Engineer: Which surface does this nanobody cover on its target, a bacterial RelE/StbE family addiction module toxin?

Target sequence: MPLTDTIIYDSICVMEKKYSVVLTAKTKKMIRKMPVEIQDVFTLLVEDIKQNGAILKNWRNFSALGKNKYHCHLKYNWVACWIWEKGTFIVEIYYAGSRENAPY

Starting binder, numbered sequentially along the chain: EVQLLESGGGEVQPGGSLRLSCAASGFTIRKSDMSWYRQAPGKQREWVSIISFKGGTNYAESVKGRFTISRDNAKNTLYLQMSSLRAEDTAVYYCARVLYGAYDYVNDDDVTYWGQGTLVTVKP

Predicted complex (target, then binder):
């Protein structure tokens, strides 16, 4: 089964998506607690990961956290964290929420 | 406050057409994935169509070729143009905002906001 999205929209786009983003039920609950404006910014992050992978130097305060973990700031005090093993095409976002409660 | 308000439901003869509208407030539909769901009496709610924030669309097989999802970003309004309506299209239709990247839209796990619904009845 391909790791890329198979819906009709993706087949119409000129560029194929190179990466898959995984969200667990726990992470989806975190995302729902953010203001809708921040959820919209999170959408842009997911799209950027699907196209370009886990190394997103163009995102505010992007940095590696060690052990295949990365983060960036979404907007204001909201952050996202993800894990990606080099050489794979699956990225798991495991945190989205306030910087104060971030797991780093 | 996020709100989704559907309108345009009503009674229609088989083969007829309706356009549903969903006025959104409290967020910008241009930046969101938006979807339609429906629920017939006594049945589970089912997915109908999605339009992504990038403009791509997809449809349930049962409505493909008959329904068209669209939006007007200036009016912050989502639409569902329904044509060639059949008795089995009778349902309450719900507008929904969906979390981006969640392509399991067949179930409603990734819906973040629901509308109140508008009833469509296809009568003989």
């Amino acid at each position: 089964m391909p790791l890329t999205d198979t819906i009709i929209y993706d087949s119409i786009c000129v560029m194929e998506k190179k990466y898959s983003v995984v969200l667990t039920a726990k992470t989806k609950k975190m995302i729902r607690k953010m203001p809708v404006e921040i959820q919209d910014v999170f959408t842009l992050l997911v799209e950027d990961i699907k196209q370009n992978g886990a190394i997103l130097k163009n995102w505010r305060n992007f940095s590696a956290l060690g052990k295949n973990k990365y983060h960036c700031h979404l907007k204001y005090n909201w952050v996202a964290c993800w894990i990606w093993e080099k050489g794979t095409f699956i990225v798991e976002i495991y945190y989205a929420g306030s910087r104060e409660n971030a797991p780093y | 406050e996020v709100q989704l308000l559907e309108s345009g439901g009503g009674e229609v003869q088989p083969g007829g057409s309706l356009r549903l509208s969903c006025a959104a407030s409290g967020f910008t539909i241009r930046k969101s994935d938006m979807s339609w769901y429906r629920q017939a009496p006594g049945k589970q709610r089912e997915w109908v169509s999605i339009i992504s924030f990038k403009g791509g669309t997809n449809y349930a097989e049962s409505v493909k070729g008959r329904f068209t999802i669209s939006r007007d970003n200036a009016k912050n309004t989502l639409y569902l143009q329904m044509s060639s309506l059949r008795a089995e299209d009778t349902a309450v239709y719900y507008c929904a905002r969906v979390l981006y990247g969640a392509y399991d839209y067949v179930n409603d796990d990734d819906v973040t906001y629901w509308g109140q619904g508008t009833l469509v009845t296809v009568k003989p």

Analyst: A mostly helical face, where the target's nonpolar Ile31, Val36, Leu44 and Val46 lie among charged Lys28, Arg32, Asp40 and Glu47. Every structure and binding effect here is computed, not measured.

Engineer: The first trial changes serine 32 to alanine in CDR1, with tyrosine 100 to valine and tyrosine 103 to aspartate in CDR3. Ser32 hydrogen-bonds to target Asp40, Tyr100 packs against target Thr43, Val46 and Glu47, hydrogen-bonding to the last, and Tyr103 grazes target Asp5. Is it predicted to bind better?

Analyst: Yes, predicted binding improves, and all three carry forward. The pose shifts: Ala32 has no steady contact, Val100 keeps target Thr43 and Val46, Asp103 brushes target Lys50, and binder Arg97 loses its hydrogen bond to target Gln39. These contacts don't explain the gain.

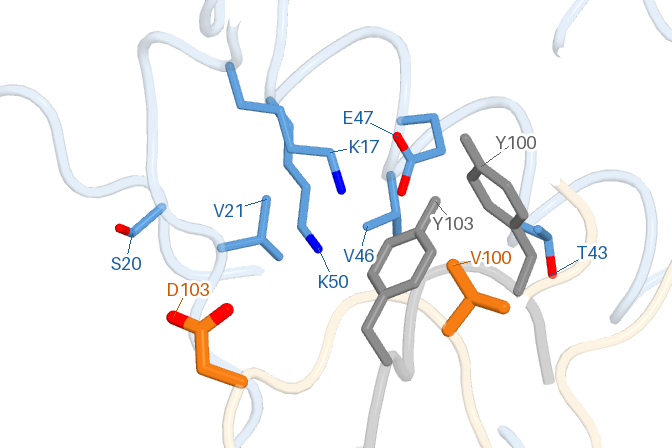
Tyrosine 100 to valine and tyrosine 103 to aspartate near target Val46 and Lys50, with old side chains gray, new ones orange and target residues blue. Here and below, any dashes link polar atoms that lie close in one sampled model; the description keeps to bonds found in a majority of the models.

Engineer: In CDR1, take threonine 28 to valine, arginine 30 to serine and lysine 31 to tyrosine. Only Lys31 has a steady partner, target Asp40. Keep, cut, or indifferent?

Analyst: Cut; predicted binding worsens greatly, and no reliable pose emerges. Losing a positive charge beside Asp40 may contribute.

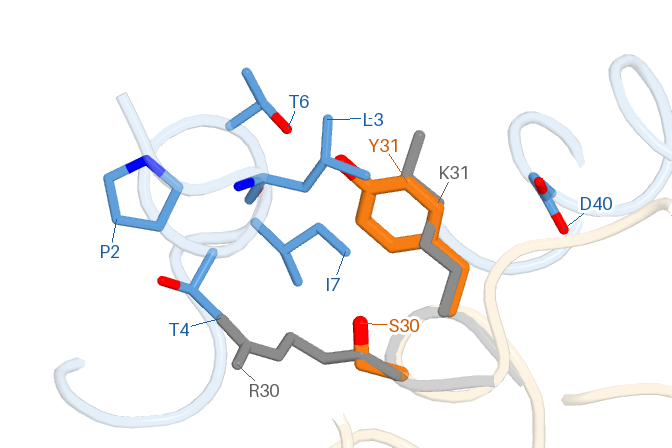
Lysine 31 to tyrosine and arginine 30 to serine, overlaid on the earlier pose near target Ile7 and Asp40.

Engineer: Evaluate lysine 31 to threonine with phenylalanine 53 to tryptophan. Lys31 meets target Asp40, while Phe53, in CDR2, rests on target Thr43 and Glu47.

Analyst: It probably falls far below the best design so far. Its placement is uncertain, and either mutation could be responsible.

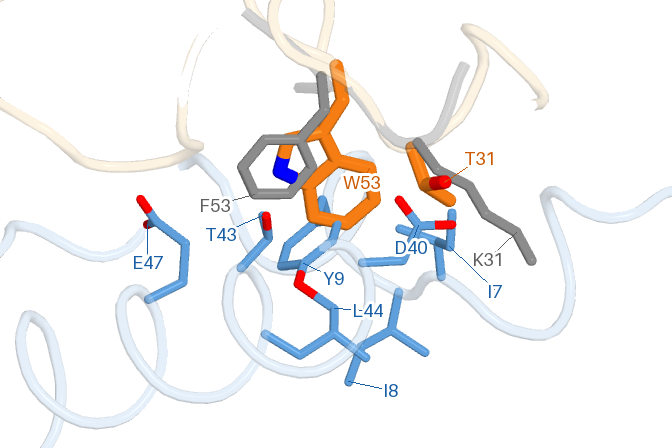
Phenylalanine 53 to tryptophan and lysine 31 to threonine, overlaid on the earlier pose near target Asp40, Thr43 and Glu47.

Engineer: Is phenylalanine 53 to tryptophan alone expected to strengthen binding?

Analyst: No, it is predicted to weaken it sharply, again without a dependable pose. The larger ring may not fit against the target helix.

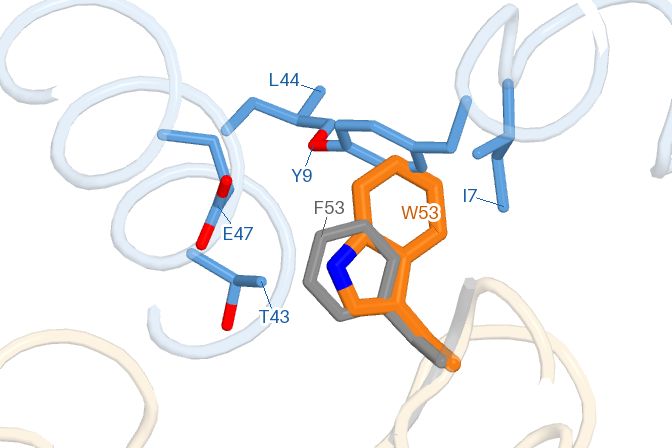
Phenylalanine 53 to tryptophan, overlaid on the earlier pose near target Thr43, Leu44 and Glu47.

Engineer: CDR3's Thr112 leans on target Arg32. Is the nanobody predicted to bind better with threonine 112 to alanine?

Analyst: Yes, far better in the prediction, so it stays. Ala112 only skims target Arg32 and Gln39, but binder Tyr113 gains a hydrogen bond to Gln39. A smaller side chain may let its neighbor settle closer.

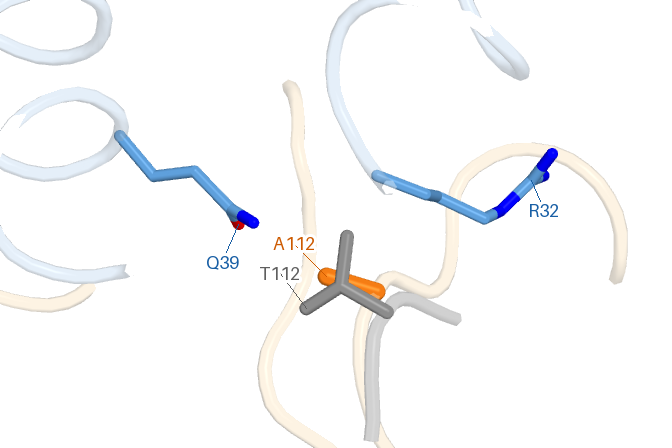
Threonine 112 to alanine, beside target Arg32 and Gln39.

Engineer: Besides making that bond, Tyr113 covers target Val36. What is your call on tyrosine 113 to threonine?

Analyst: Cut; modelled binding is much worse. Thr113 holds no steady contact, and binder Arg97 trades its salt bridge with target Asp40 for a hydrogen bond to target Gln39. Threonine has a hydroxyl too, but presumably lacks the reach.

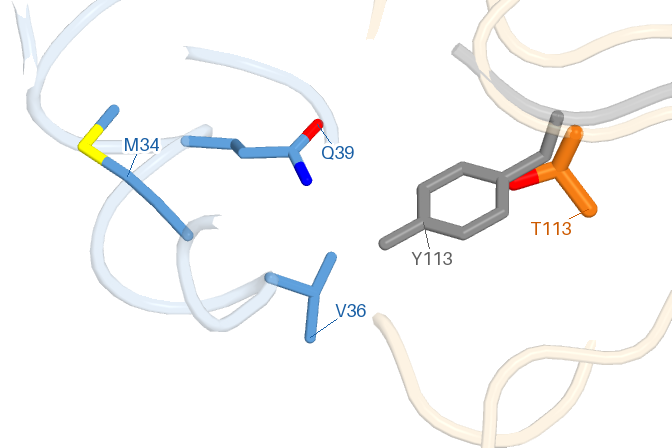
Tyrosine 113 to threonine, beside target Val36 and Gln39.

Engineer: Evaluate aspartate 110 to valine, alanine 112 to histidine and tyrosine 113 to threonine together. Asp110 forms a salt bridge with target Lys28; the others lie by target Arg32, Val36 and Gln39.

Analyst: It probably underperforms by a wide margin, with no trustworthy pose. Thr113 is already costly alone, so the other mutations' effects are unclear.

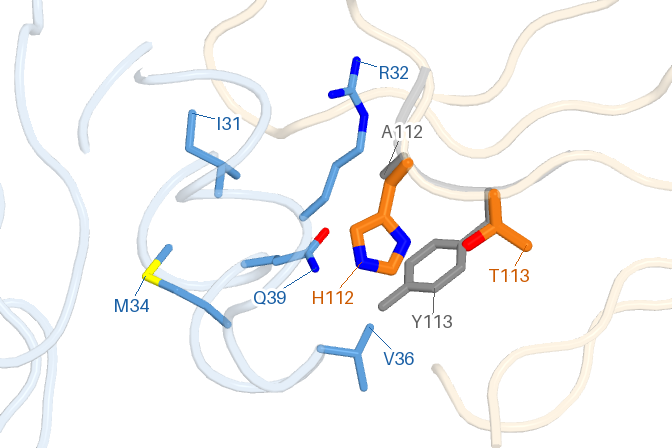
Tyrosine 113 to threonine and alanine 112 to histidine, overlaid on the earlier pose near target Arg32, Val36 and Gln39.

Engineer: Binder Asp109 pairs with target Lys28 and makes a backbone hydrogen bond to target Arg32. Is aspartate 109 to tyrosine, with tyrosine 113 to leucine, likely to help?

Analyst: No, much weaker binding is expected. The pose is unresolved, but the new side chains can supply neither the Lys28 salt bridge nor the hydrogen bond to target Gln39, a plausible cause.

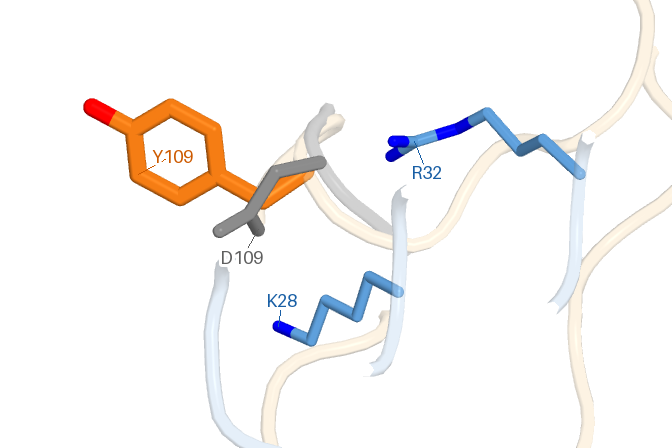
Aspartate 109 to tyrosine, overlaid on the earlier pose near target Lys28 and Arg32.

Engineer: Does predicted binding improve with threonine 28 to alanine and phenylalanine 53 to methionine? Binder Thr28 has no steady contact, and Phe53 now lies against target Thr43, Leu44 and Glu47.

Analyst: Yes, computed binding improves, and both carry forward. Ala28 stays free, and Met53 keeps all three partners. Binder Leu99 gains target Leu23, though salt bridges from binder Lys54 and Asp103 to target Glu47 and Lys50, respectively, disappear. Flexible methionine may fit the helix better, but this trial doesn't isolate it.

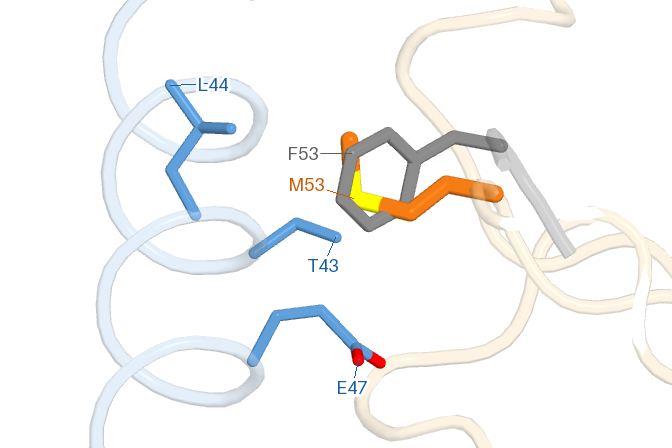
Phenylalanine 53 to methionine, beside target Thr43, Leu44 and Glu47.

Engineer: On that same patch, methionine 53 to asparagine: keep, cut, or indifferent?

Analyst: Cut; predicted binding worsens. Asn53 only grazes target Thr43 and Glu47, and binder Leu99 loses target Leu23, although binder Asp103 regains its salt bridge. A short polar side chain probably packs poorly here.

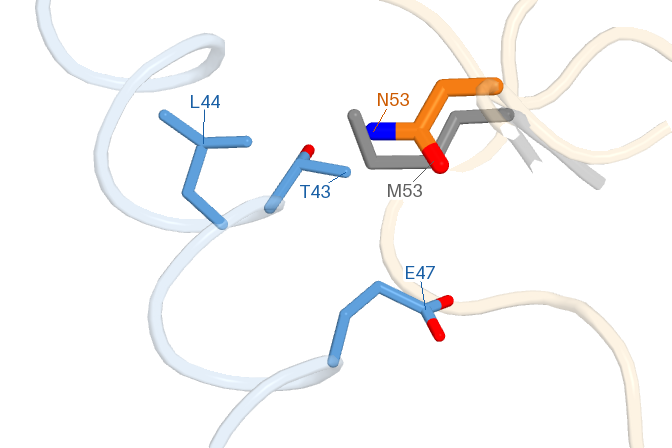
Methionine 53 to asparagine, beside target Thr43, Leu44 and Glu47.

Engineer: Evaluate glycine 56 to histidine in CDR2, with valine 98 to isoleucine and leucine 99 to asparagine in CDR3. Only Leu99 has steady contacts: target Leu23, Lys28, Ile31 and Arg32.

Analyst: It probably trails the best design so far badly, and cannot be placed reliably. I suspect the polar asparagine in leucine's greasy niche, though the others may contribute.

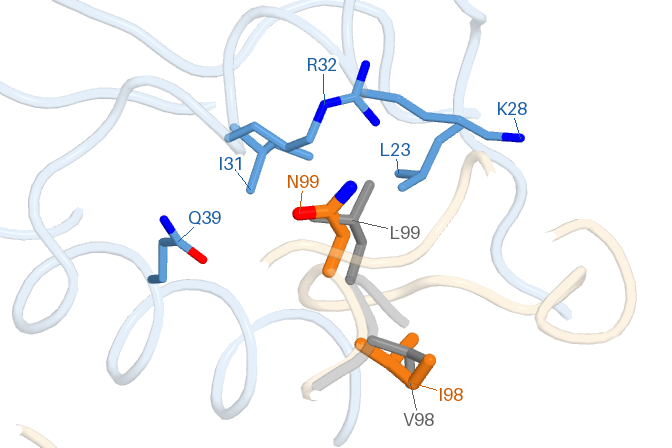
Leucine 99 to asparagine and valine 98 to isoleucine, overlaid on the earlier pose near target Leu23 and Ile31.

Engineer: Take arginine 97 to asparagine, leucine 99 to phenylalanine and alanine 112 to tyrosine. Arg97 bridges to target Asp40, Leu99 fills that niche, and Ala112 skims target Arg32 and Gln39. Is stronger binding expected?

Analyst: No, it is predicted to be far weaker, with no clear pose. Lost charge pairing and added bulk could both matter.

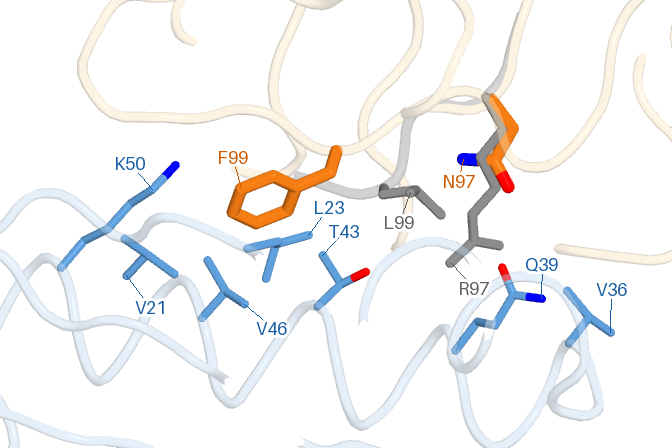
Leucine 99 to phenylalanine and arginine 97 to asparagine, overlaid on the earlier pose near target Leu23, Val36 and Gln39.

Engineer: Is it predicted to bind better with glycine 26 to tyrosine, leucine 99 to tyrosine and aspartate 109 to tryptophan? CDR1's Gly26 brushes target Val36; the other two share target Lys28 and Arg32.

Analyst: No, far worse as modelled, and the pose is uncertain. Three large rings may crowd the interface, and a charge partner for Lys28 is gone.

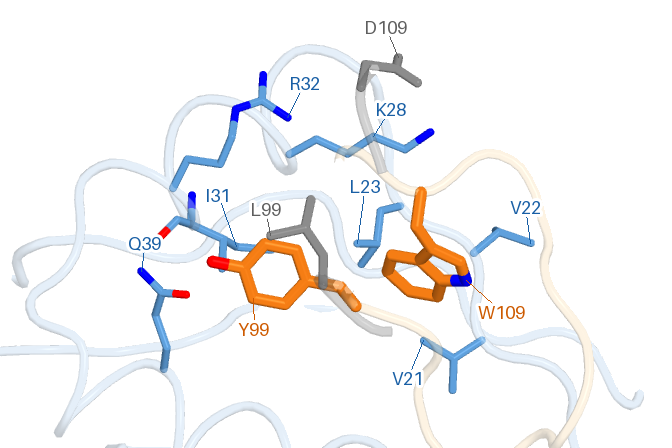
Leucine 99 to tyrosine and aspartate 109 to tryptophan, overlaid on the earlier pose near target Leu23, Lys28 and Arg32.

Engineer: Give me a call on phenylalanine 27 to valine, lysine 54 to glutamate and alanine 112 to threonine. Phe27 touches target Val36, Lys54 meets target Glu47, and Ala112 skims target Arg32 and Gln39.

Analyst: Cut; expected binding drops steeply, without a credible pose. Glu54 may repel Glu47, Val27 offers less packing surface, and Thr112 undoes a favorable mutation, but their shares are unknown.

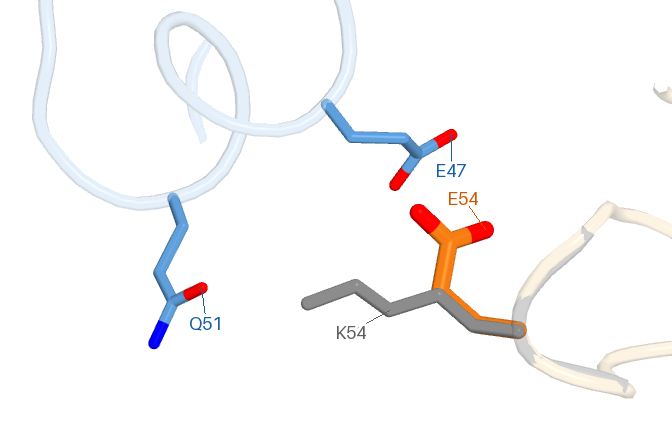
Lysine 54 to glutamate, overlaid on the earlier pose near target Glu47 and Gln51.

Engineer: Evaluate valine 100 to tyrosine, tyrosine 105 to phenylalanine and valine 111 to alanine, all in CDR3. Val100 now sits against target Leu23 and Val46, Tyr105 has no steady partner, and Val111 grazes target Arg32.

Analyst: It probably underperforms. Tyr100 keeps both contacts, Phe105 stays free, and Ala111 makes a backbone hydrogen bond to Arg32. However, binder Leu99 loses target Leu23, perhaps nudged by the neighboring ring.

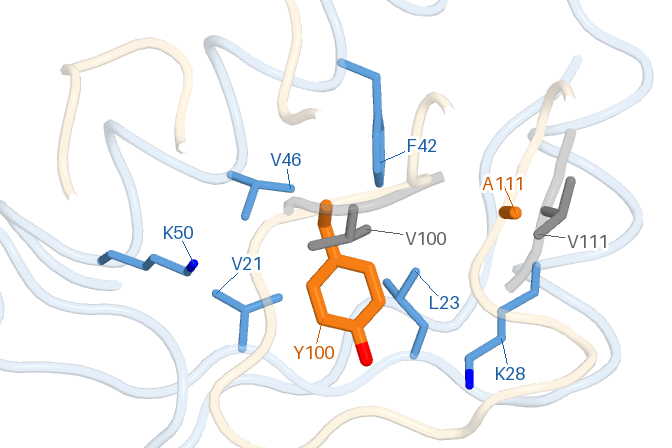
Valine 100 to tyrosine and valine 111 to alanine, with target Leu23, Lys28 and Val46.

Engineer: Is valine 111 to glutamate, at that light contact with target Arg32, expected to strengthen binding?

Analyst: No, predicted binding is much weaker, with no settled pose. The contacts don't explain it; the charge might disturb the loop's shape.

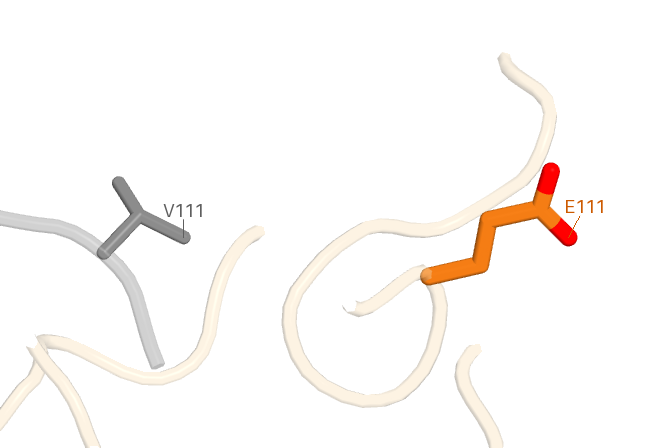
Valine 111 to glutamate, overlaid on the earlier pose with no target residue close enough to draw.

Engineer: Which design ranks highest overall?

Analyst: The one with Ala28, Ala32, Met53, Val100, Asp103 and Ala112, predicted to bind far better than the start: EVQLLESGGGEVQPGGSLRLSCAASGFAIRKADMSWYRQAPGKQREWVSIISMKGGTNYAESVKGRFTISRDNAKNTLYLQMSSLRAEDTAVYYCARVLVGADDYVNDDDVAYWGQGTLVTVKP

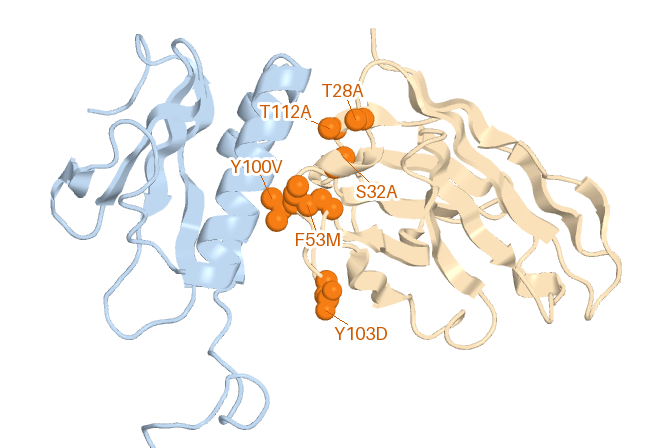
The final complex, with the target pale blue, the binder pale orange and side chains that differ from the start as orange spheres.

Engineer: What does this target want from a binder?

Analyst: The predictions favor moderately sized nonpolar side chains: Met53 on target Thr43, Leu44 and Glu47, and Leu99 and Val100 around target Leu23, Ile31 and Val46. Binder Val2, Phe27 and Tyr113 cover target Val36, with the tyrosine also hydrogen-bonding to target Gln39 and a small alanine preferred beside it. Complementary charges complete the interface: Arg97 with target Asp40, and Asp109 and Asp110 with target Lys28.

They disfavor tryptophan or asparagine at binder position 53, glutamate at 111, and threonine at 112 or 113. Replacing Leu99 or those paired charges also looks risky, though that evidence comes only from combined mutations.